Minibinder variants against an antitoxin Xre-like helix-turn-helix domain-containing protein from Gammaproteobacteria

Target sequence: MKEPNKEKLSKATPTALRVVIKIMESWSCSRSQMSIILAIPRSTLSRYIKTPEKASLSRDQQTRLSYILNIYQLIRLIFNNQVNVDNFMFLKNYNSEFNGRRPVDLLLEGSIENMRVTYRHIENLVYGR

Starting minibinder, 90 residues: MKKEKREKLKELIKKKIEKVEKEIEEKKKKGKSTKHLEISKELLEVAYYILEEMDDDEEDYTQVPPDGYPYKEKSGLMRFIDFVLDLPVN

Folding the sequences together gives this model.
Amino acid sequence: MKEPNKEKLSKATPTALRVVIKIMESWSCSRSQMSIILAIPRSTLSRYIKTPEKASLSRDQQTRLSYILNIYQLIRLIFNNQVNVDNFMFLKNYNSEFNGRRPVDLLLEGSIENMRVTYRHIENLVYGR
Amino acid sequence: MKKEKREKLKELIKKKIEKVEKEIEEKKKKGKSTKHLEISKELLEVAYYILEEMDDDEEDYTQVPPDGYPYKEKSGLMRFIDFVLDLPVN
Repeated sequence: MKEPNKEKLSKATPTALRVVIKIMESWSCSRSQMSIILAIPRSTLSRYIKTPEKASLSRDQQTRLSYILNIYQLIRLIFNNQVNVDNFMFLKNYNSEFNGRRPVDLLLEGSIENMRVTYRHIENLVYGR
Repeated sequence: MKKEKREKLKELIKKKIEKVEKEIEEKKKKGKSTKHLEISKELLEVAYYILEEMDDDEEDYTQVPPDGYPYKEKSGLMRFIDFVLDLPVN
């Protein structure tokens, strides 16, 4: 109960998790892929999907949610049509930063650093950096 | 973030939620997908809850990045709030 990353229970967490799951579903992530990316064990993720109001996330897991939200924001800025919004993360990307990998492949490595790197690469596509 | 700024942002979010709700109803009447509008509404709700729980002493900006490059970056929270306020309602 006294974990370092749970100083205050946020009322926003259940809603944030629910919307992140909907975003990842829109990309066609499997539950296994969500578990890796969010660092939430599969059984725990299943419980949180059924009863989101009981979800309790570590600071690390909350940071991962924030990255998914921010990545989704960038994708919505880049694309006007739903097909591109849905497909961007799972399509091979030949811009130099992704080098033929799918953007989701960086997330699937499981580290917060790779989430930050993914965000930066997508941000560069939006703003030309 | 000062209370005055938080209250202004919360009011803008409430107004945006109302606009998104109206558009959701219009698309339902036409039998069109509401998937990303529903996501937009939930994002606005997240922003609203975060602002409700935010203390006056929380920073609008993150600290300077560890690489030492001198640029000022909005916090992830502020980028998120700006994004949800700019979401299209169509």

The site is mostly helical. The binder's second helix lies along target Ala12, Thr15, Ala16, Val19, Ile23 and Tyr72, a largely nonpolar strip bordered by Lys11, Lys22 and Asp86. Its third helix reaches target Gln73, Arg76 and Tyr119. All structures and binding changes here are computed predictions, not measurements. Each round edits one binder residue in the running best, initially the starting design.

Round 1 is L12E, in the first helix, where leucine has no stable contact with the target. Under this edit, predicted affinity hardly moves, and the starting design stays. Glutamate finds no partner either, so the position probably lies outside the interface. Binder Arg79 loses its hydrogen bond to target Tyr119 at no evident cost.

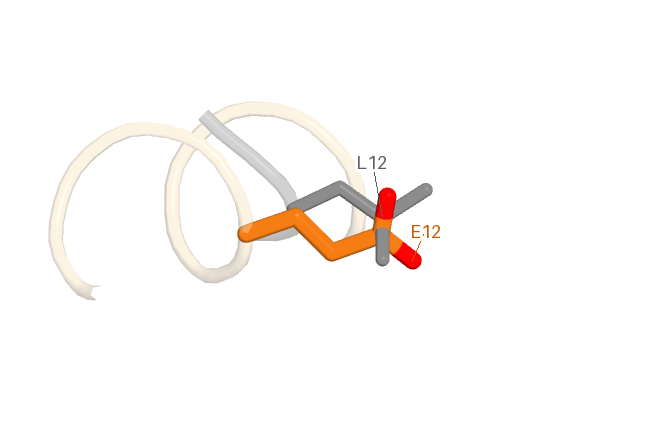
L12E is shown with the old side chain gray and the new one orange; target residues, blue in close-ups, are too distant to appear. Throughout, dashed lines are the polar contacts of just the one model drawn; the text goes by what most predictions agree on, which may be fewer bonds.

Round 2, Y49W, enlarges a second-helix ring that rests on target Ala12 and Thr15. Think of it as a neutral edit for predicted binding, and it is not kept. Tryptophan holds only Ala12, while binder Glu53 gains contact with target Lys8, so losses and gains may offset each other.

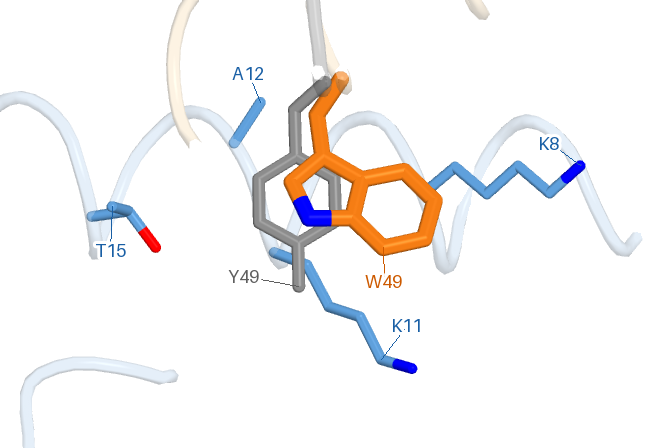
Y49W is shown with target Lys8, Lys11, Ala12 and Thr15.

Round 3, E53H, replaces a second-helix glutamate lying against target Lys11. The modelled interface is plausibly as stable as before, and glutamate stays. The binder shifts and histidine makes no lasting contact, suggesting that the Lys11 contact contributes little at this stage.

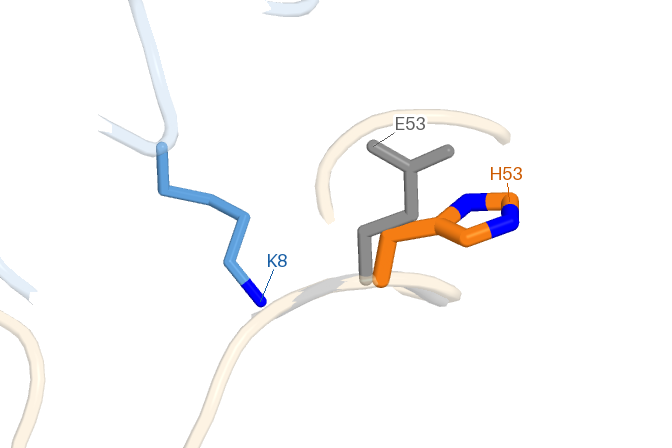
E53H is shown near target Lys8, with the old binder laid onto the new pose.

Round 4, D67E, lengthens a loop aspartate that has no consistent target partner. Following this edit, the binder is predicted to bind more strongly, and it becomes the running best. Glu67 just grazes target Thr63. Extra reach for the same charge may help, but so faint a contact does not explain the gain.

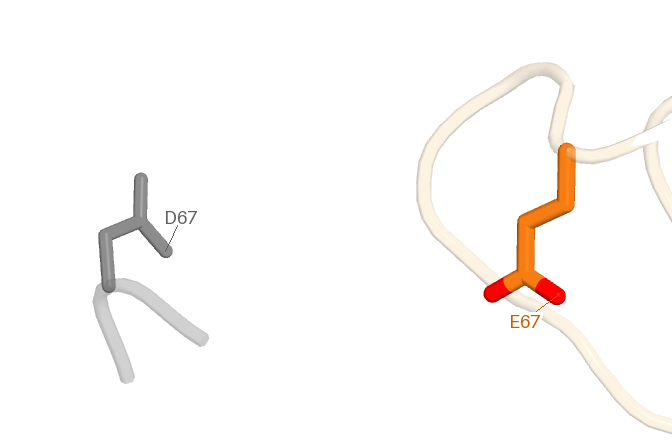
D67E is shown with the old binder laid onto the new pose and no target residue near enough to draw.

Round 5 is E53P. In the running best, Glu53 hydrogen-bonds to target Ser10 and the backbone of Lys11. Under E53P, predicted binding is worse, and the edit is dropped. Proline only brushes target Lys8, the pose moves, and binder Tyr49 leaves target Ala12. Since histidine is tolerated here, the likelier cause is proline itself, whose ring and missing amide hydrogen can distort a helix.

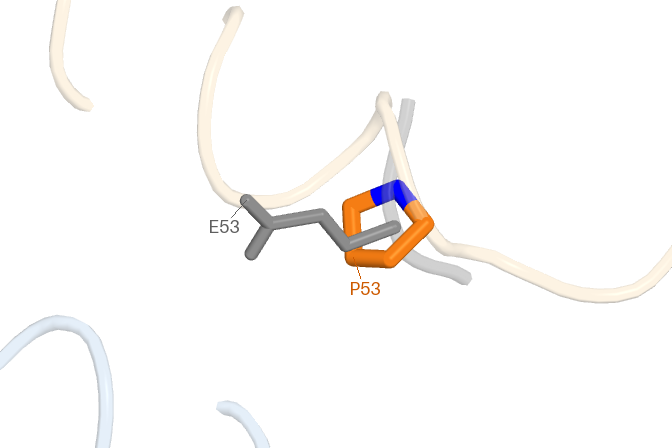
E53P is shown with the old binder laid onto the new pose and no target residue in range.

Round 6, R79Y, changes a third-helix arginine that now sits in marginal contact with target Gln73. The edit is expected to weaken the complex, so arginine stays. Tyrosine skims target Asn70 as the binder repositions, bringing its His36 against target Arg76 and its Tyr49 off target Ala12. A rigid, neutral ring may fit less well than a flexible, charged chain.

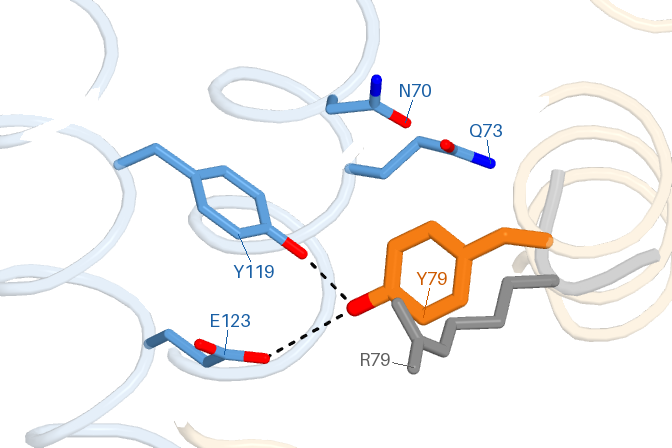
R79Y is shown with target Asn70, Gln73, Tyr119 and Glu123.

Round 7, R79Q, replaces the same arginine beside target Gln73. Under this edit, predicted affinity moves downward, and it is set aside. The pose shifts, and glutamine hydrogen-bonds to target Tyr119, evidently without compensating. Both replacements remove arginine's charge and reach, which may matter, although the contacts do not show how.

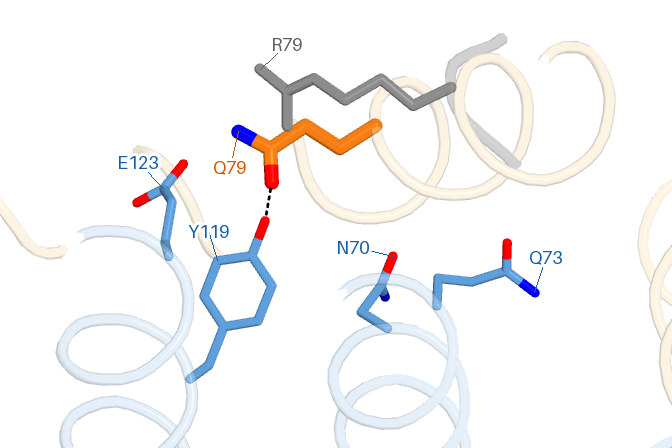
R79Q is shown with target Asn70, Gln73, Tyr119 and Glu123.

Round 8, I39Q, alters a second-helix isoleucine nestled against target Lys22, Ile23 and Tyr72. Think of it as a large downgrade to predicted binding, and isoleucine is retained. The variant cannot be placed reliably on the target, so its contacts are unknown. A polar amide probably suits this greasy patch poorly, because burial strips away its water without supplying enough new partners.

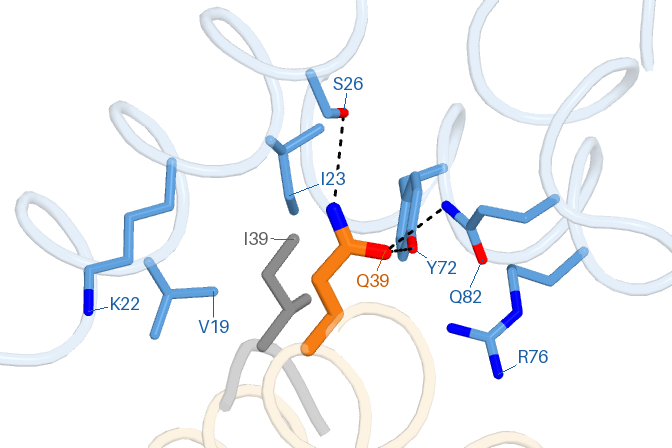
I39Q is shown with target residues including Val19, Lys22, Ile23 and Tyr72.

Round 9, Q63L, replaces a loop glutamine with no regular target contact. The modelled interface is plausibly far more stable, and Q63L joins D67E in the running best. Leucine lightly touches target Ser66 and Leu69. In the shifted pose, binder Glu38 forms a salt bridge with target Lys22, and binder Glu42 meets target Arg18. A nonpolar side chain may help seat the loop and, with it, the whole binder, since its direct contacts seem too light to explain the gain.

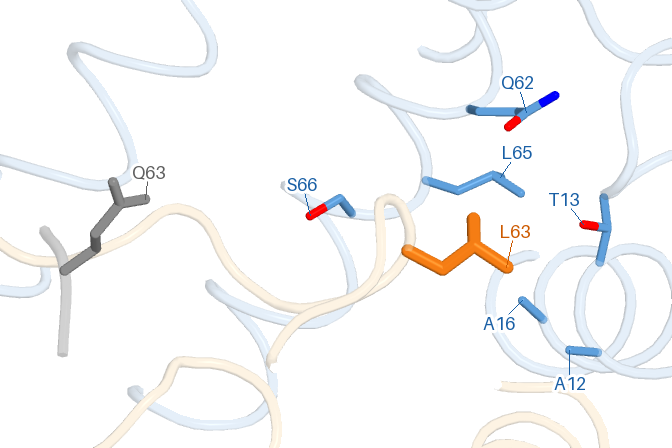
Q63L is shown with target Ala12, Thr13, Ala16, Gln62, Leu65 and Ser66, with the old binder laid onto the new pose.

Round 10, E42L, changes a second-helix glutamate that lies across target Arg18, Val19 and Lys22 and forms salt bridges with both basic residues. Following the edit, the binder is predicted to bind about as strongly as before, and Glu42 stays. Leucine keeps the same neighbours, and binder Leu63 settles against target Leu69. Nonpolar packing may make up for the lost charge pairing.

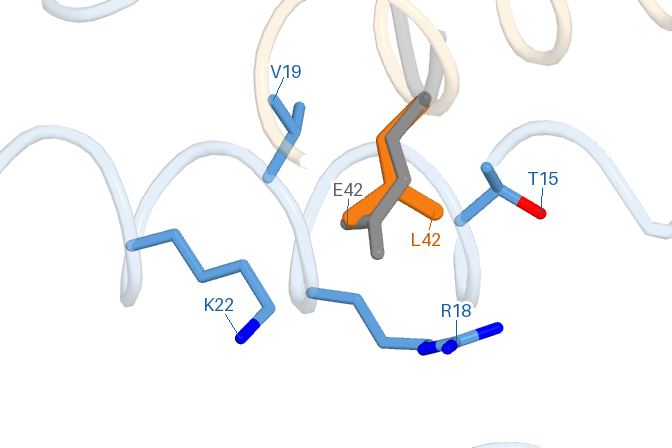
E42L is shown with target Thr15, Arg18, Val19 and Lys22.

Round 11, D55S, removes the charge from a loop aspartate that only just reaches target Lys6. Under D55S, computed binding is essentially unaffected, and the edit is not carried forward. Serine has no steady partner, while binder Glu67 gains a salt bridge to target Arg116. The Lys6 contact is probably dispensable.

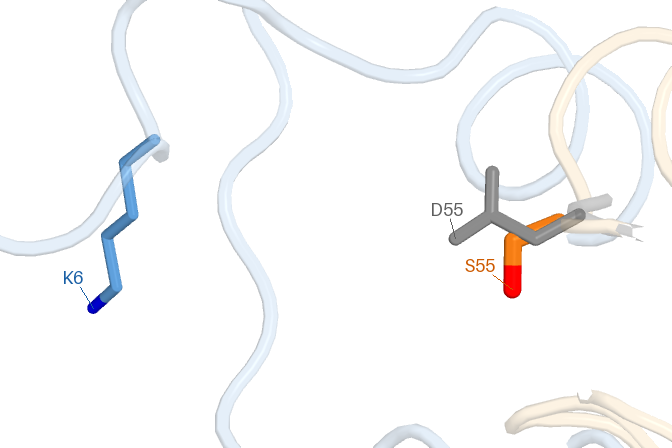
D55S is shown with target Lys6.

Round 12, T62E, replaces a loop threonine in glancing contact with target Gln62 and Ser66. The edit is expected to leave the strength of the complex about unchanged, so threonine remains. Glutamate forms a salt bridge with target Arg59, but binder Glu38 loses its bridge to target Lys22 and binder Ile39 leaves target Val19. This looks like an even trade.

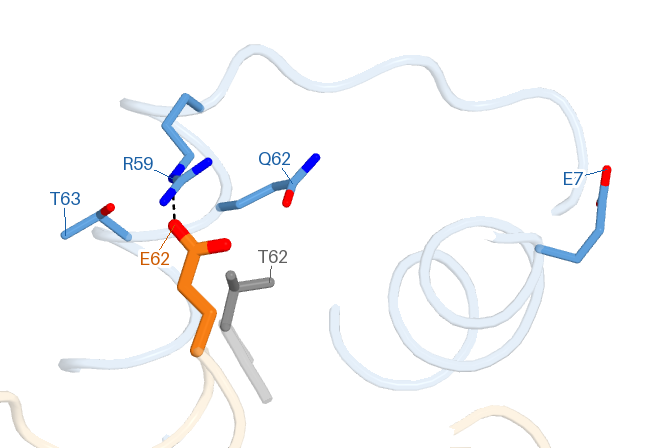
T62E is shown with target Glu7, Arg59, Gln62 and Thr63.

Round 13, P65N, changes a loop proline resting against target Asn70. Under this edit, predicted affinity moves upward, and P65N enters the running best. Asn65 makes a backbone hydrogen bond with target Ser66. Binder Glu53 adds hydrogen bonds to the target backbone at Ser10 and Ala12, and binder Tyr61 meets target Leu9, though binder Glu38 loses its salt bridge. Removing proline frees the backbone and restores an amide hydrogen, which may matter more than the asparagine side chain.

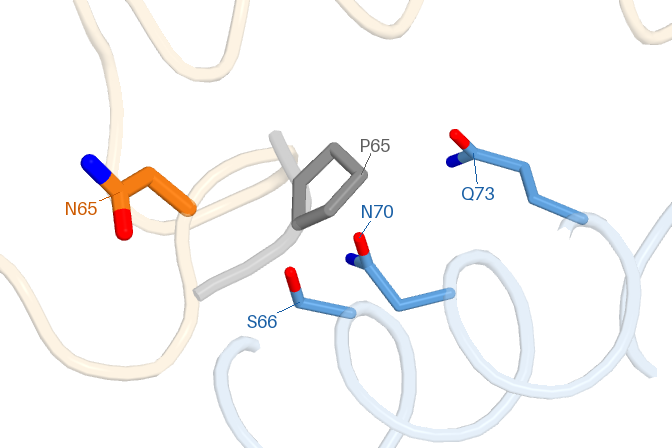
P65N is shown with target Ser66, Asn70 and Gln73.

Round 14, E38D, shortens a second-helix glutamate that now scarcely reaches target Lys22. Think of it as neutral for predicted binding, leaving the running best as it is. Aspartate makes the same faint contact, consistent with a peripheral position.

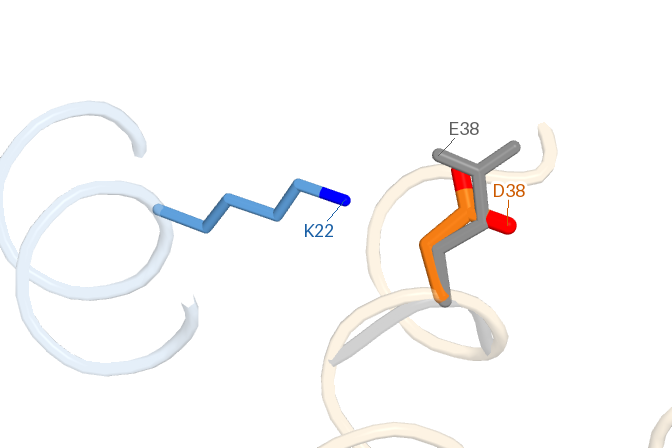
E38D is shown with target Lys22.

Round 15 is E53D. Glu53 by now lies against target Lys11 and Leu9 and hydrogen-bonds to Lys8, Ser10, Lys11 and Ala12, largely through backbone groups. The modelled interface after the edit is plausibly as stable as before, and glutamate stays. Aspartate bonds instead to the backbone of target Asn5, while binder Met54 and Glu58 pick up target Lys2 and Met1, respectively. The target's N-terminal segment may be flexible enough to offer alternative partners.

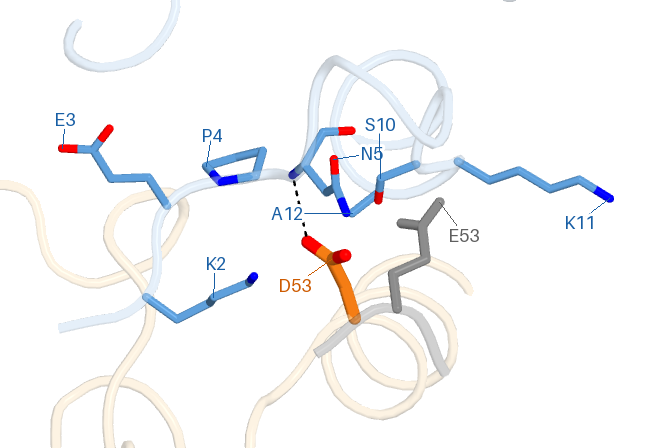
E53D is shown with target residues including Lys2, Asn5, Ser10, Lys11 and Ala12.

Round 16, L43Q, replaces a second-helix leucine set against target Val19 and Tyr72. Following this edit, the binder is predicted to bind far more weakly, and leucine is retained. Glutamine keeps Tyr72 but loses Val19. Binder His36 moves its hydrogen bond from target Gln82 to Tyr72, and binder Glu42 loses packing against target Arg18. As at position 39, the likely cost is a polar group in the nonpolar centre of the interface.

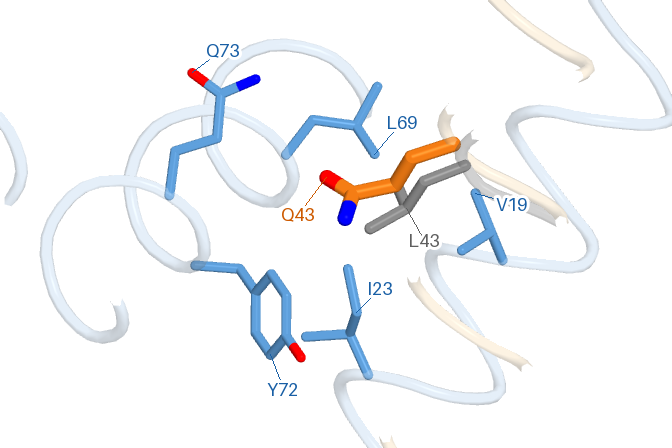
L43Q is shown with target Val19, Ile23, Leu69, Tyr72 and Gln73.

The best design overall carries D67E/Q63L/P65N. It is predicted to bind far better than the start, and its interface is modelled with confidence.

Its sequence: MKKEKREKLKELIKKKIEKVEKEIEEKKKKGKSTKHLEISKELLEVAYYILEEMDDDEEDYTLVNPEGYPYKEKSGLMRFIDFVLDLPVN

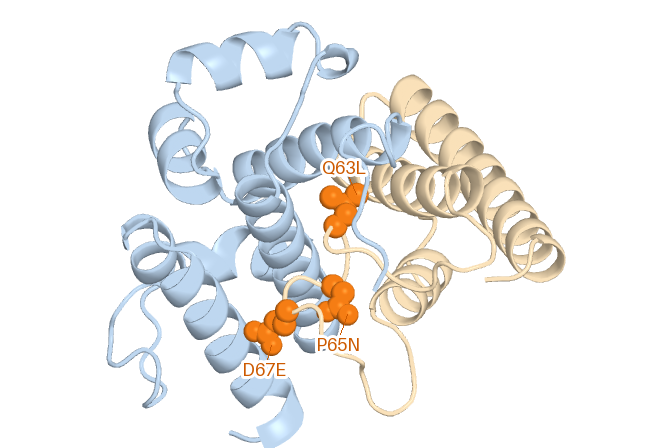
The whole complex is shown with the target pale blue, the binder pale orange and the D67E/Q63L/P65N side chains as orange spheres.

The predictions favor a nonpolar centre, with binder Ile39 and Leu43 covering the patch formed by target Val19, Ile23 and Tyr72. They also favor a binder loop that follows the target around Ser66 and Asn70. In that loop, the preferred residues are a nonpolar Leu63, which ends up against target Leu9, Ala12 and Ala16; Asn65, with a backbone free to hydrogen-bond; and the longer acid Glu67, which ends up beside target Tyr67 and Arg116.

The edges appear more forgiving. Binder positions 38, 42, 49, 55 and 62 each tolerate the replacement tried, position 53 accepts histidine or aspartate, and a new salt bridge does not reliably improve predicted binding. The predictions argue most strongly against glutamine at binder positions 39 and 43, and also against proline at helical position 53 and against trading Arg79 for tyrosine or glutamine.